Biochemist: The target is a HIRAN domain-containing protein from Cellulomonas: MDPSSSTRMPGRLVPAGGGHVPVRVRGFIEDAAPARAQRSERGFAVVLARTEHDVVKVVDGATVLGYLPEAWSRVIDFELWSAEQAGEPALARAVLEGARGDRDLFVMLSWGRRRA

The starting binder is a nanobody, numbered sequentially along its chain: QVQLVESGGGLVQAGGSLRLSCAASGFTSGISFTAWFRRAPGKEREFVAYIFGMSGYTEYTDSVKGRFTISRDHAKNTVSLQMNSLRPEDTAVYYCAKIVLPGIDTYRYWGQGTRVTVSA

In silico complex, binder last:
């Protein structure tokens, strides 16, 4: 047993408040999911990272699990930039859902929160 | 054809309870995502609670945690929102919303809403 098995998500949760819109991760294949994702009852943390081509990759450790749809990359871009300025990994809650053996990965985001 | 019908709204005194229901029809098997939103007079529609996936993940906006409970009945294809310890600021039209995957990355279907009024 791992007494230090606090699975708290270090870094900054993006969006703040944890998101409520499931966004399908493009390019995901269930075999790429980490073992903890298979057993996690509340989902698991992933890192959202900006790329040079204005596409946000979804990362678990060294593994790229897939990418956000382009429209969502734009919606979340400011929050990712803000996390980078603070020196914090941008974390999001992700879940596996779908028919067994053919599940998709979903990242829980918020629909655009535009402020003046 | 997809239909969402909310019910259970009404007038209640502060501290009271109401149970809202969202009956869904025309949905196929697959990933189930249902949420409640509310819109108070003069305000933007705000998220209240959701239930997602075969595992039944739930989340609530902070102002309703501990007071509201979202649940579902697979046999009746309904999602309910039990609202306890109601406050005047909970006054709003409550909407259920559902996302049908694939191809949809936002709330696709909305009910017509049910009005909740909480009097002091």
């Amino acid at each position: 047993m791992d007494p230090s098995s606090s699975t708290r998500m270090p870094g900054r949760l993006v969006p703040a408040g944890g998101g409520h819109v499931p966004v399908r991760v493009r390019g995901f294949i269930e075999d790429a999911a980490p073992a903890r994702a298979q057993r996690s009852e509340r989902g698991f943390a992933v890192v959202l990272a900006r790329t040079e081509h204005d596409v946000v990759k979804v990362v678990d450790g060294a593994t790229v699990l897939g990418y956000l749809p382009e429209a969502w990359s734009r919606v979340i871009d400011f929050e990712l930039w803000s996390a980078e300025q603070a020196g914090e990994p941008a974390l999001a809650r992700a879940v596996l859902e779908g028919a067994r053996g053919d599940r998709d990965l979903f990242v829980m985001l918020s629909w655009g929160r535009r402020r003046a | 054809q997809v239909q969402l019908v909310e019910s259970g709204g009404g007038l209640v005194q502060a501290g009271g309870s109401l149970r809202l229901s969202c009956a869904a029809s025309g949905f196929t098997s697959g990933i189930s995502f249902t949420a409640w939103f509310r819109r108070a007079p003069g305000k933007e529609r705000e998220f209240v609670a959701y239930i997602f996936g075969m595992s039944g993940y739930t989340e609530y906006t902070d102002s309703v945690k501990g007071r509201f409970t979202i649940s579902r009945d697979h046999a009746k294809n309904t999602v309910s929102l039990q609202m306890n310890s109601l406050r005047p600021e909970d006054t709003a039209v409550y909407y259920c919303a559902k996302i049908v995957l694939p191809g949809i990355d936002t709330y696709r279907y909305w009910g017509q809403g049910t009005r909740v009024t909480v009097s002091a």

How does it sit on the target?

Structural biologist: It has no reliably predicted placement. Every structure and outcome here is computed, with nothing measured in a lab.

Biochemist: How does the binder's F52D mutant, in CDR2, stack up against the start?

Structural biologist: Behind it in predicted binding. An aromatic ring gives way to a short acid, but neither version is placed firmly enough for contacts to explain the drop.

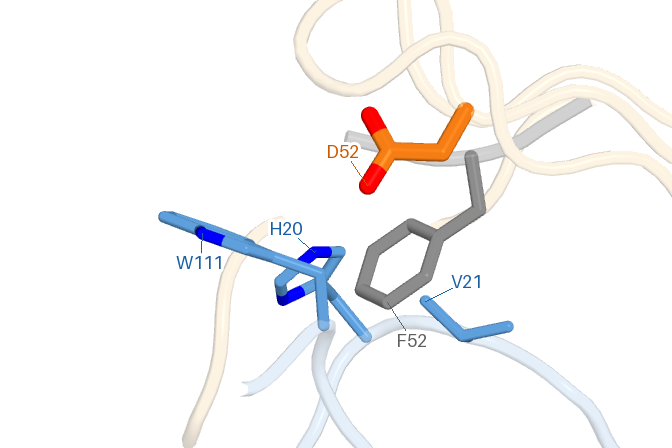
F52D near target H20, V21 and W111, with the old binder laid onto the new pose, the old side chain gray, the new orange and the target blue. Only one of the repeated predictions is pictured each time, with dashes for its possible hydrogen bonds; some don't hold up in repeat predictions, and the text doesn't count them.

Biochemist: Would binding suffer with F52N?

Structural biologist: Yes, it is predicted to, and the pose remains uncertain. Asparagine is neutral, so losing the ring may matter apart from any charge.

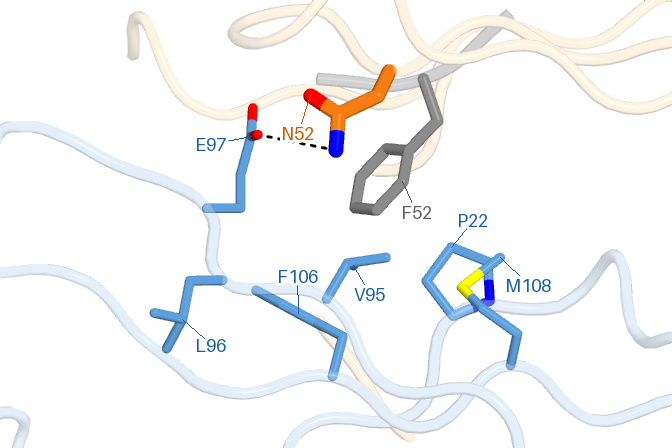
F52N near target P22, V95, E97 and F106.

Biochemist: Does M54K, also in CDR2, outperform the start?

Structural biologist: No, it is expected to underperform. A flexible hydrophobic side chain becomes a charged one, with no dependable pose to show why that hurts.

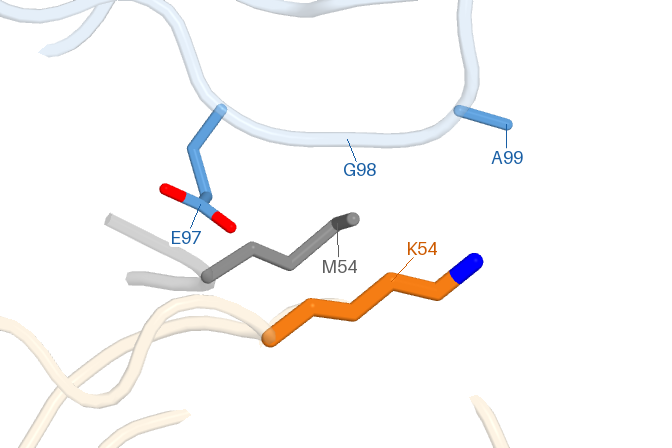
M54K beside target E97, G98 and A99.

Biochemist: Is Y57N, in the same loop, likely to reinforce the interaction?

Structural biologist: No, it is predicted to weaken it. A small amide offers less packing surface than tyrosine, though the contacts are unresolved. The start remains the working design.

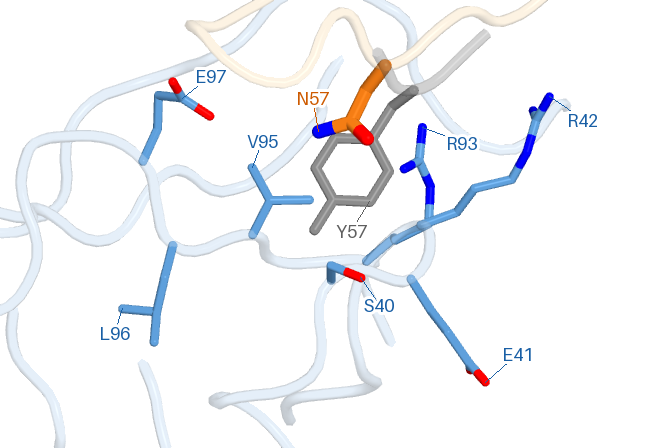
Y57N near target E41, R42 and R93.

Biochemist: What is your verdict on L101W, in CDR3?

Structural biologist: Very favourable; predicted binding rises sharply. The nanobody now takes a definite pose, with W101 against target P22, R24 and F106. A flat aromatic face probably suits that patch better than leucine does. This becomes the working design.

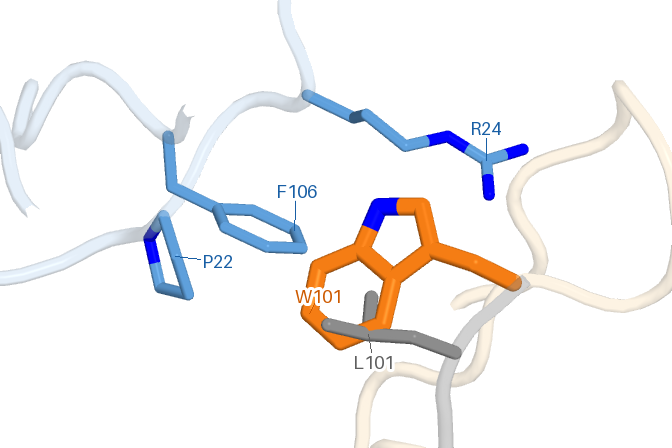
L101W with target P22, R24 and F106.

Biochemist: How does E59Y, in CDR2, compare with that?

Structural biologist: Far behind in the prediction. E59 forms a salt bridge with target R93, whereas tyrosine rests on target H20. Binder M54 and W110 also lose touch with target A99 and W111, respectively. The new packing seems a poor trade for the charge pair.

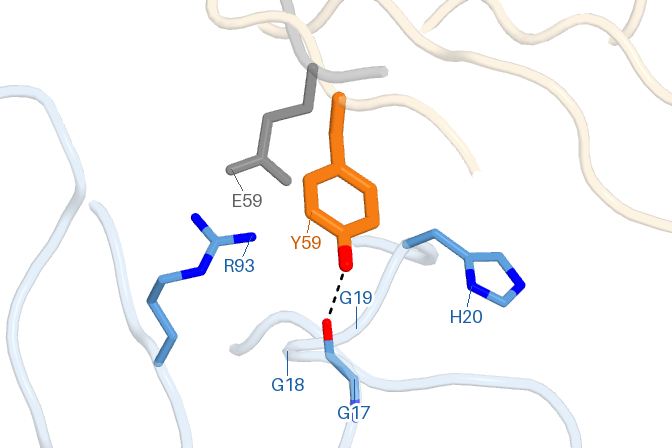
E59Y with target H20 and R93.

Biochemist: Would binding suffer with F52Y?

Structural biologist: Yes, predicted binding falls steeply. F52 nestles among target P22, V95, E97 and F106, and one added hydroxyl leaves the pose uncertain. That largely nonpolar site may have neither room nor a suitable partner for it.

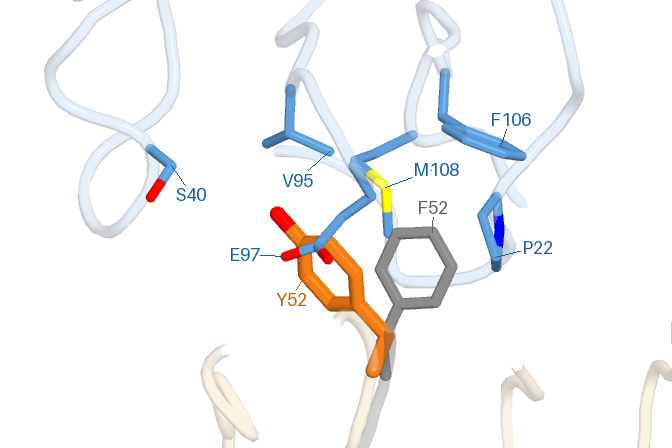
F52Y laid onto the earlier pose, among target P22, V95, E97 and F106.

Biochemist: Does F33Y, in CDR1, outperform the working design?

Structural biologist: Yes, it is predicted to. The residue keeps its packing against target H20 and P22, adds V21, and gains a hydrogen bond to the H20 backbone. Here the extra hydroxyl appears to find a partner. Y33 is carried forward with W101.

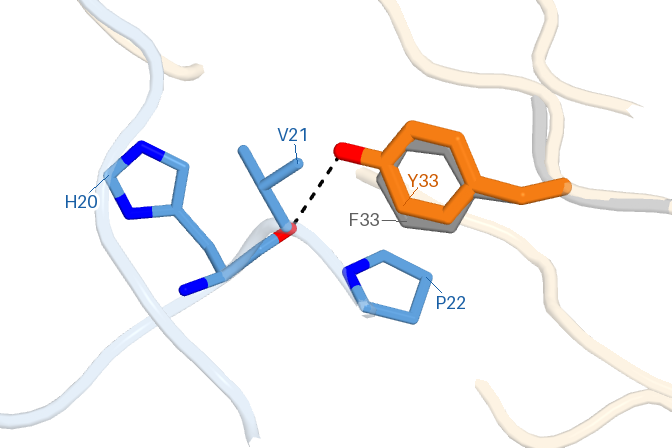
F33Y beside target H20, V21 and P22.

Biochemist: Is Y57D likely to reinforce the interaction?

Structural biologist: No, it is expected to undermine it badly. Y57 lies against target E41 and R42 in a loop, and the mutant has no clear placement. Repulsion from E41 could contribute, but the earlier drop with asparagine suggests the ring itself matters.

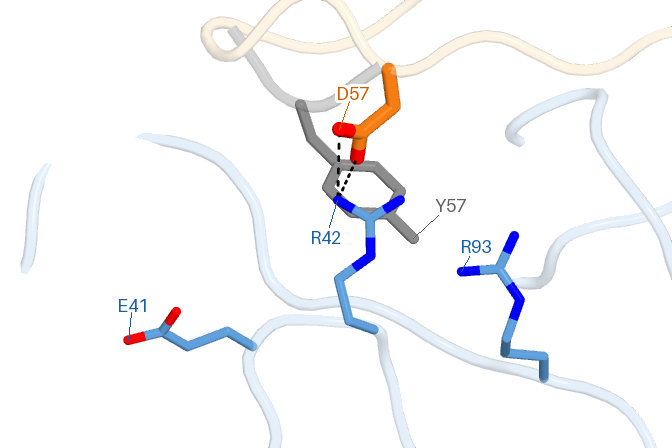
Y57D near target E41, R42 and R93.

Biochemist: How would you judge I31G, in CDR1?

Structural biologist: Very unfavourable for predicted binding. Isoleucine touches target G98 and F106, while glycine makes no lasting contact. Binder I99 gains a contact with target P22, but binder Y33 loses its packing with target H20, and binder S55 its hydrogen bonds to target E97. Isoleucine may therefore also brace its neighbours.

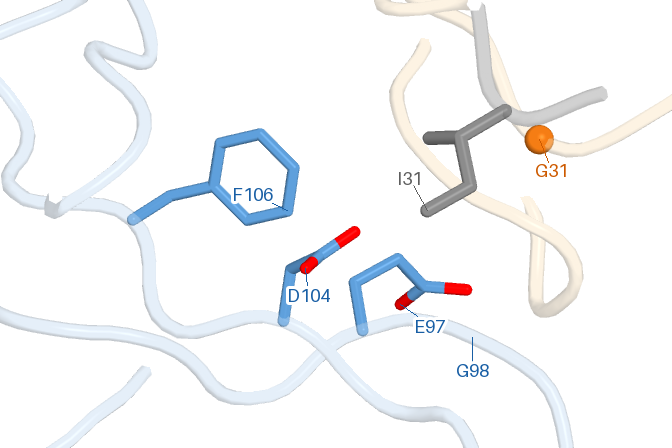
I31G with target E97, G98 and F106.

Biochemist: Where does Y33S stand against the working design?

Structural biologist: Far behind in predicted binding, with no trustworthy pose. Serine keeps a hydroxyl, but is probably too short to reach the target's H20 backbone or cover H20, V21 and P22 as tyrosine does.

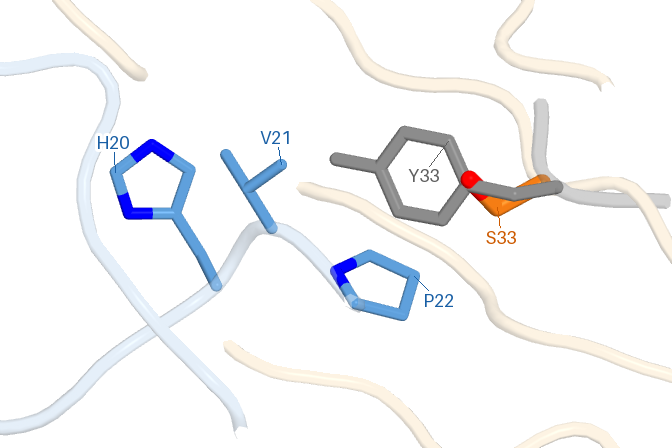
Y33S near target H20, V21 and P22.

Biochemist: Would binding suffer with W101F?

Structural biologist: No, it is expected to hold about steady. Phenylalanine covers the same target P22, R24 and F106, adding a backbone hydrogen bond to R24, while binder Y50 gains a hydrogen bond to target R93. Either aromatic seems sufficient. W101 stays.

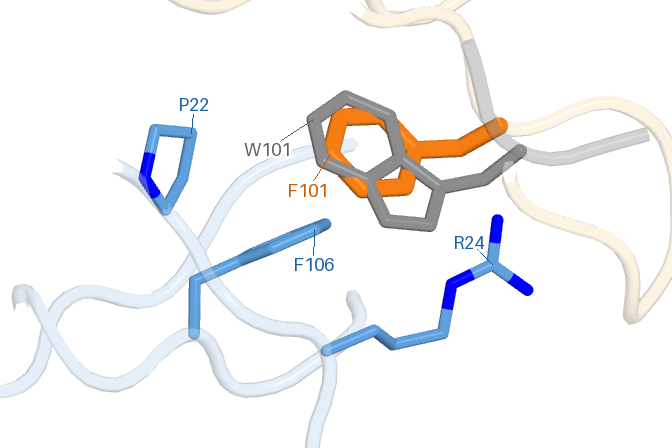
W101F with target P22, R24 and F106.

Biochemist: Does R108Y, in CDR3, outperform the working design?

Structural biologist: Yes, predicted binding improves. Both side chains lean on target W111, but tyrosine also hydrogen-bonds to target W72 in a helix. A rigid ring with a polar tip plausibly serves both tryptophans at once. Y108 joins the working design.

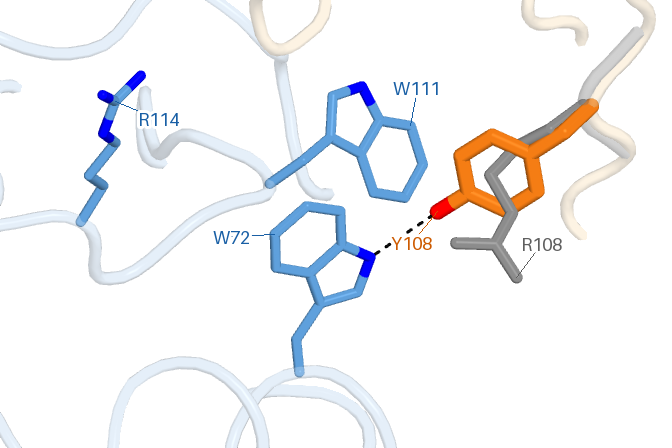
R108Y near target W72, W111 and R114.

Biochemist: Is G53H, in CDR2, likely to strengthen the interaction?

Structural biologist: No, computed binding is far poorer. Glycine only grazes target E97. The mutant makes a backbone hydrogen bond there and adds packing through binder I31, F52 and M54. Yet CDR3 loses hydrogen bonds from D105 to target R24 and from Y108 to target W72, so the bulk may shift the whole nanobody.

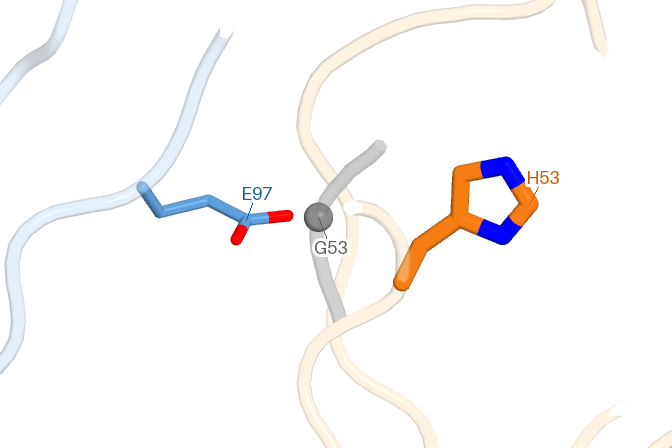
G53H beside target E97.

Biochemist: What is the verdict on Y50H, in CDR2?

Structural biologist: Unfavourable; modelled binding goes down. Tyrosine contacts target H20 and M108. Histidine keeps H20 and hydrogen-bonds to its backbone, but loses the methionine. That hydrophobic contact apparently outweighs the new bond.

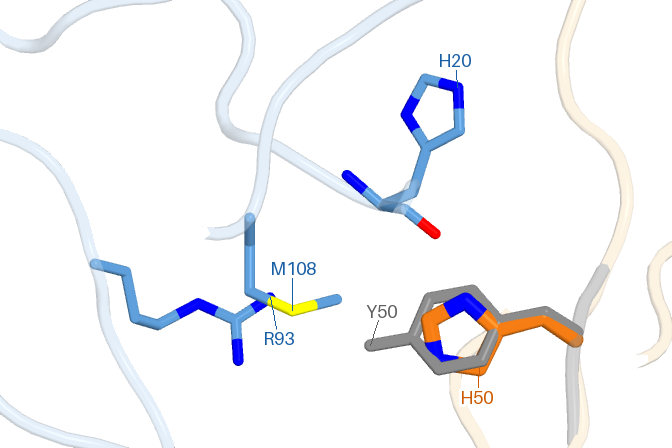
Y50H with target H20, R93 and M108.

Biochemist: How does the binder's Y108M change stack up?

Structural biologist: Far behind in the prediction. Methionine stays against target W111 but loses the bond to W72. Binder I104 and D105 also lose backbone hydrogen bonds to target R24, which new contacts with target P22 and R26 seem unable to offset.

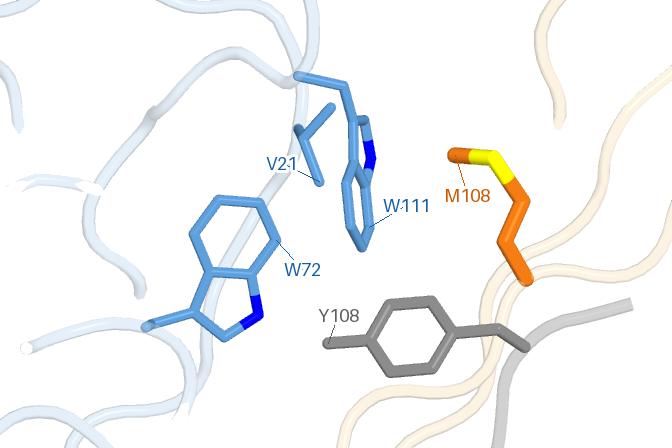
Y108M near target V21, W72 and W111.

Biochemist: Would binding suffer with Y108L?

Structural biologist: Yes, it is predicted to. Leucine also meets target W111 without bonding to W72. Arginine, methionine and leucine all lack that bond, which may explain tyrosine's advantage.

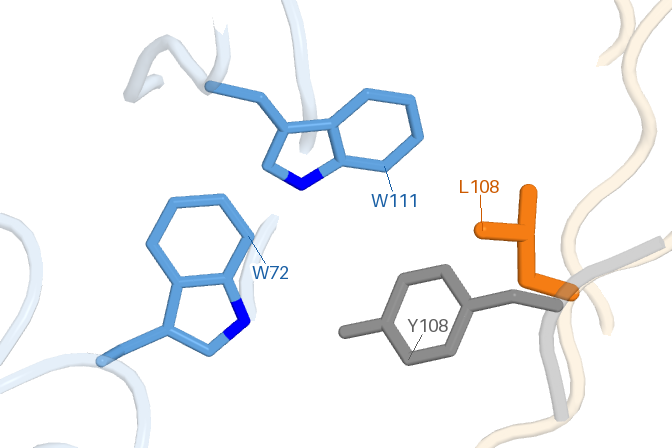
Y108L with target W72 and W111.

Biochemist: Does F52G outperform the working design?

Structural biologist: No, a large loss is predicted. Glycine removes the ring that meets target P22, V95, E97 and F106, and no settled pose remains. With aspartate, asparagine and tyrosine also falling short, the site appears to want a nonpolar group of phenylalanine's size.

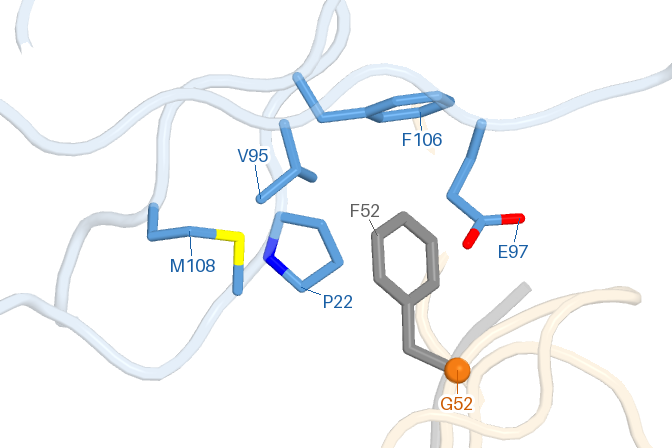
F52G laid onto the earlier pose, among target P22, V95, E97 and F106.

Biochemist: Is Y33M likely to reinforce the interaction?

Structural biologist: No, it is predicted to weaken it greatly. Tyrosine lies on target H20 and P22 and bonds to the H20 backbone, whereas methionine leaves the placement uncertain. Hydrophobic bulk alone seems insufficient.

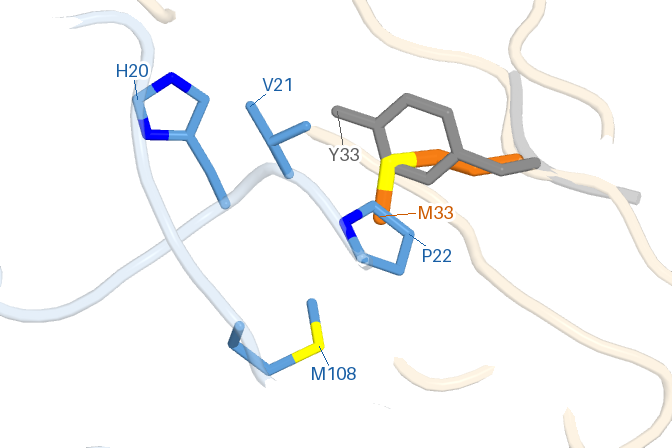
Y33M near target H20, V21 and P22.

Biochemist: Which design ranks best overall?

Structural biologist: The one carrying F33Y, L101W and R108Y, predicted to bind far better than the start and in a well-defined pose: QVQLVESGGGLVQAGGSLRLSCAASGFTSGISYTAWFRRAPGKEREFVAYIFGMSGYTEYTDSVKGRFTISRDHAKNTVSLQMNSLRPEDTAVYYCAKIVWPGIDTYYYWGQGTRVTVSA

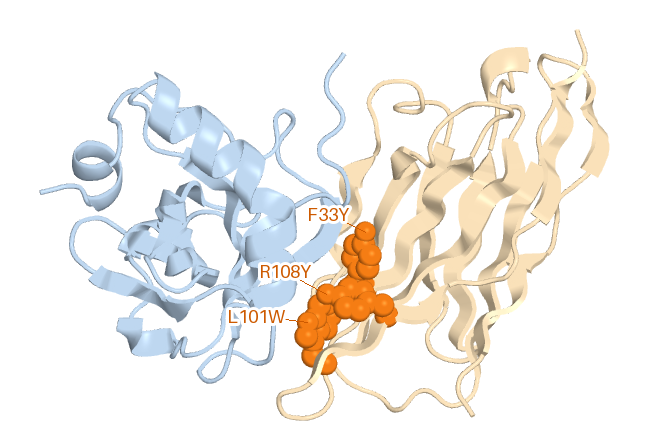
The final complex, with the target pale blue, the binder pale orange and the changed side chains Y33, W101 and Y108 as orange spheres.

Biochemist: So what does this target want from a binder?

Structural biologist: The predictions favour aromatic rings across its strands: Y33 on target H20 and P22, Y50 on target H20 and M108, F52 among target P22, V95, E97 and F106, and tryptophan or phenylalanine at 101 on target P22, R24 and F106.

Around that core, they favour Y108 reaching target W72 and W111, E59 pairing with target R93, Y57 against target R42, and hydrophobic I31 and M54 by target G98. Hydrogen bonds tie the backbone of binder residues 103 to 105 to target R24, and binder M54 and S55 to target E97.

They disfavour removing those rings, adding a hydroxyl at 52, putting histidine at 50 or 53 or lysine at 54, stripping the side chain from 31, or giving up the salt bridge. An extra hydrogen bond seems to help only when the existing contacts survive.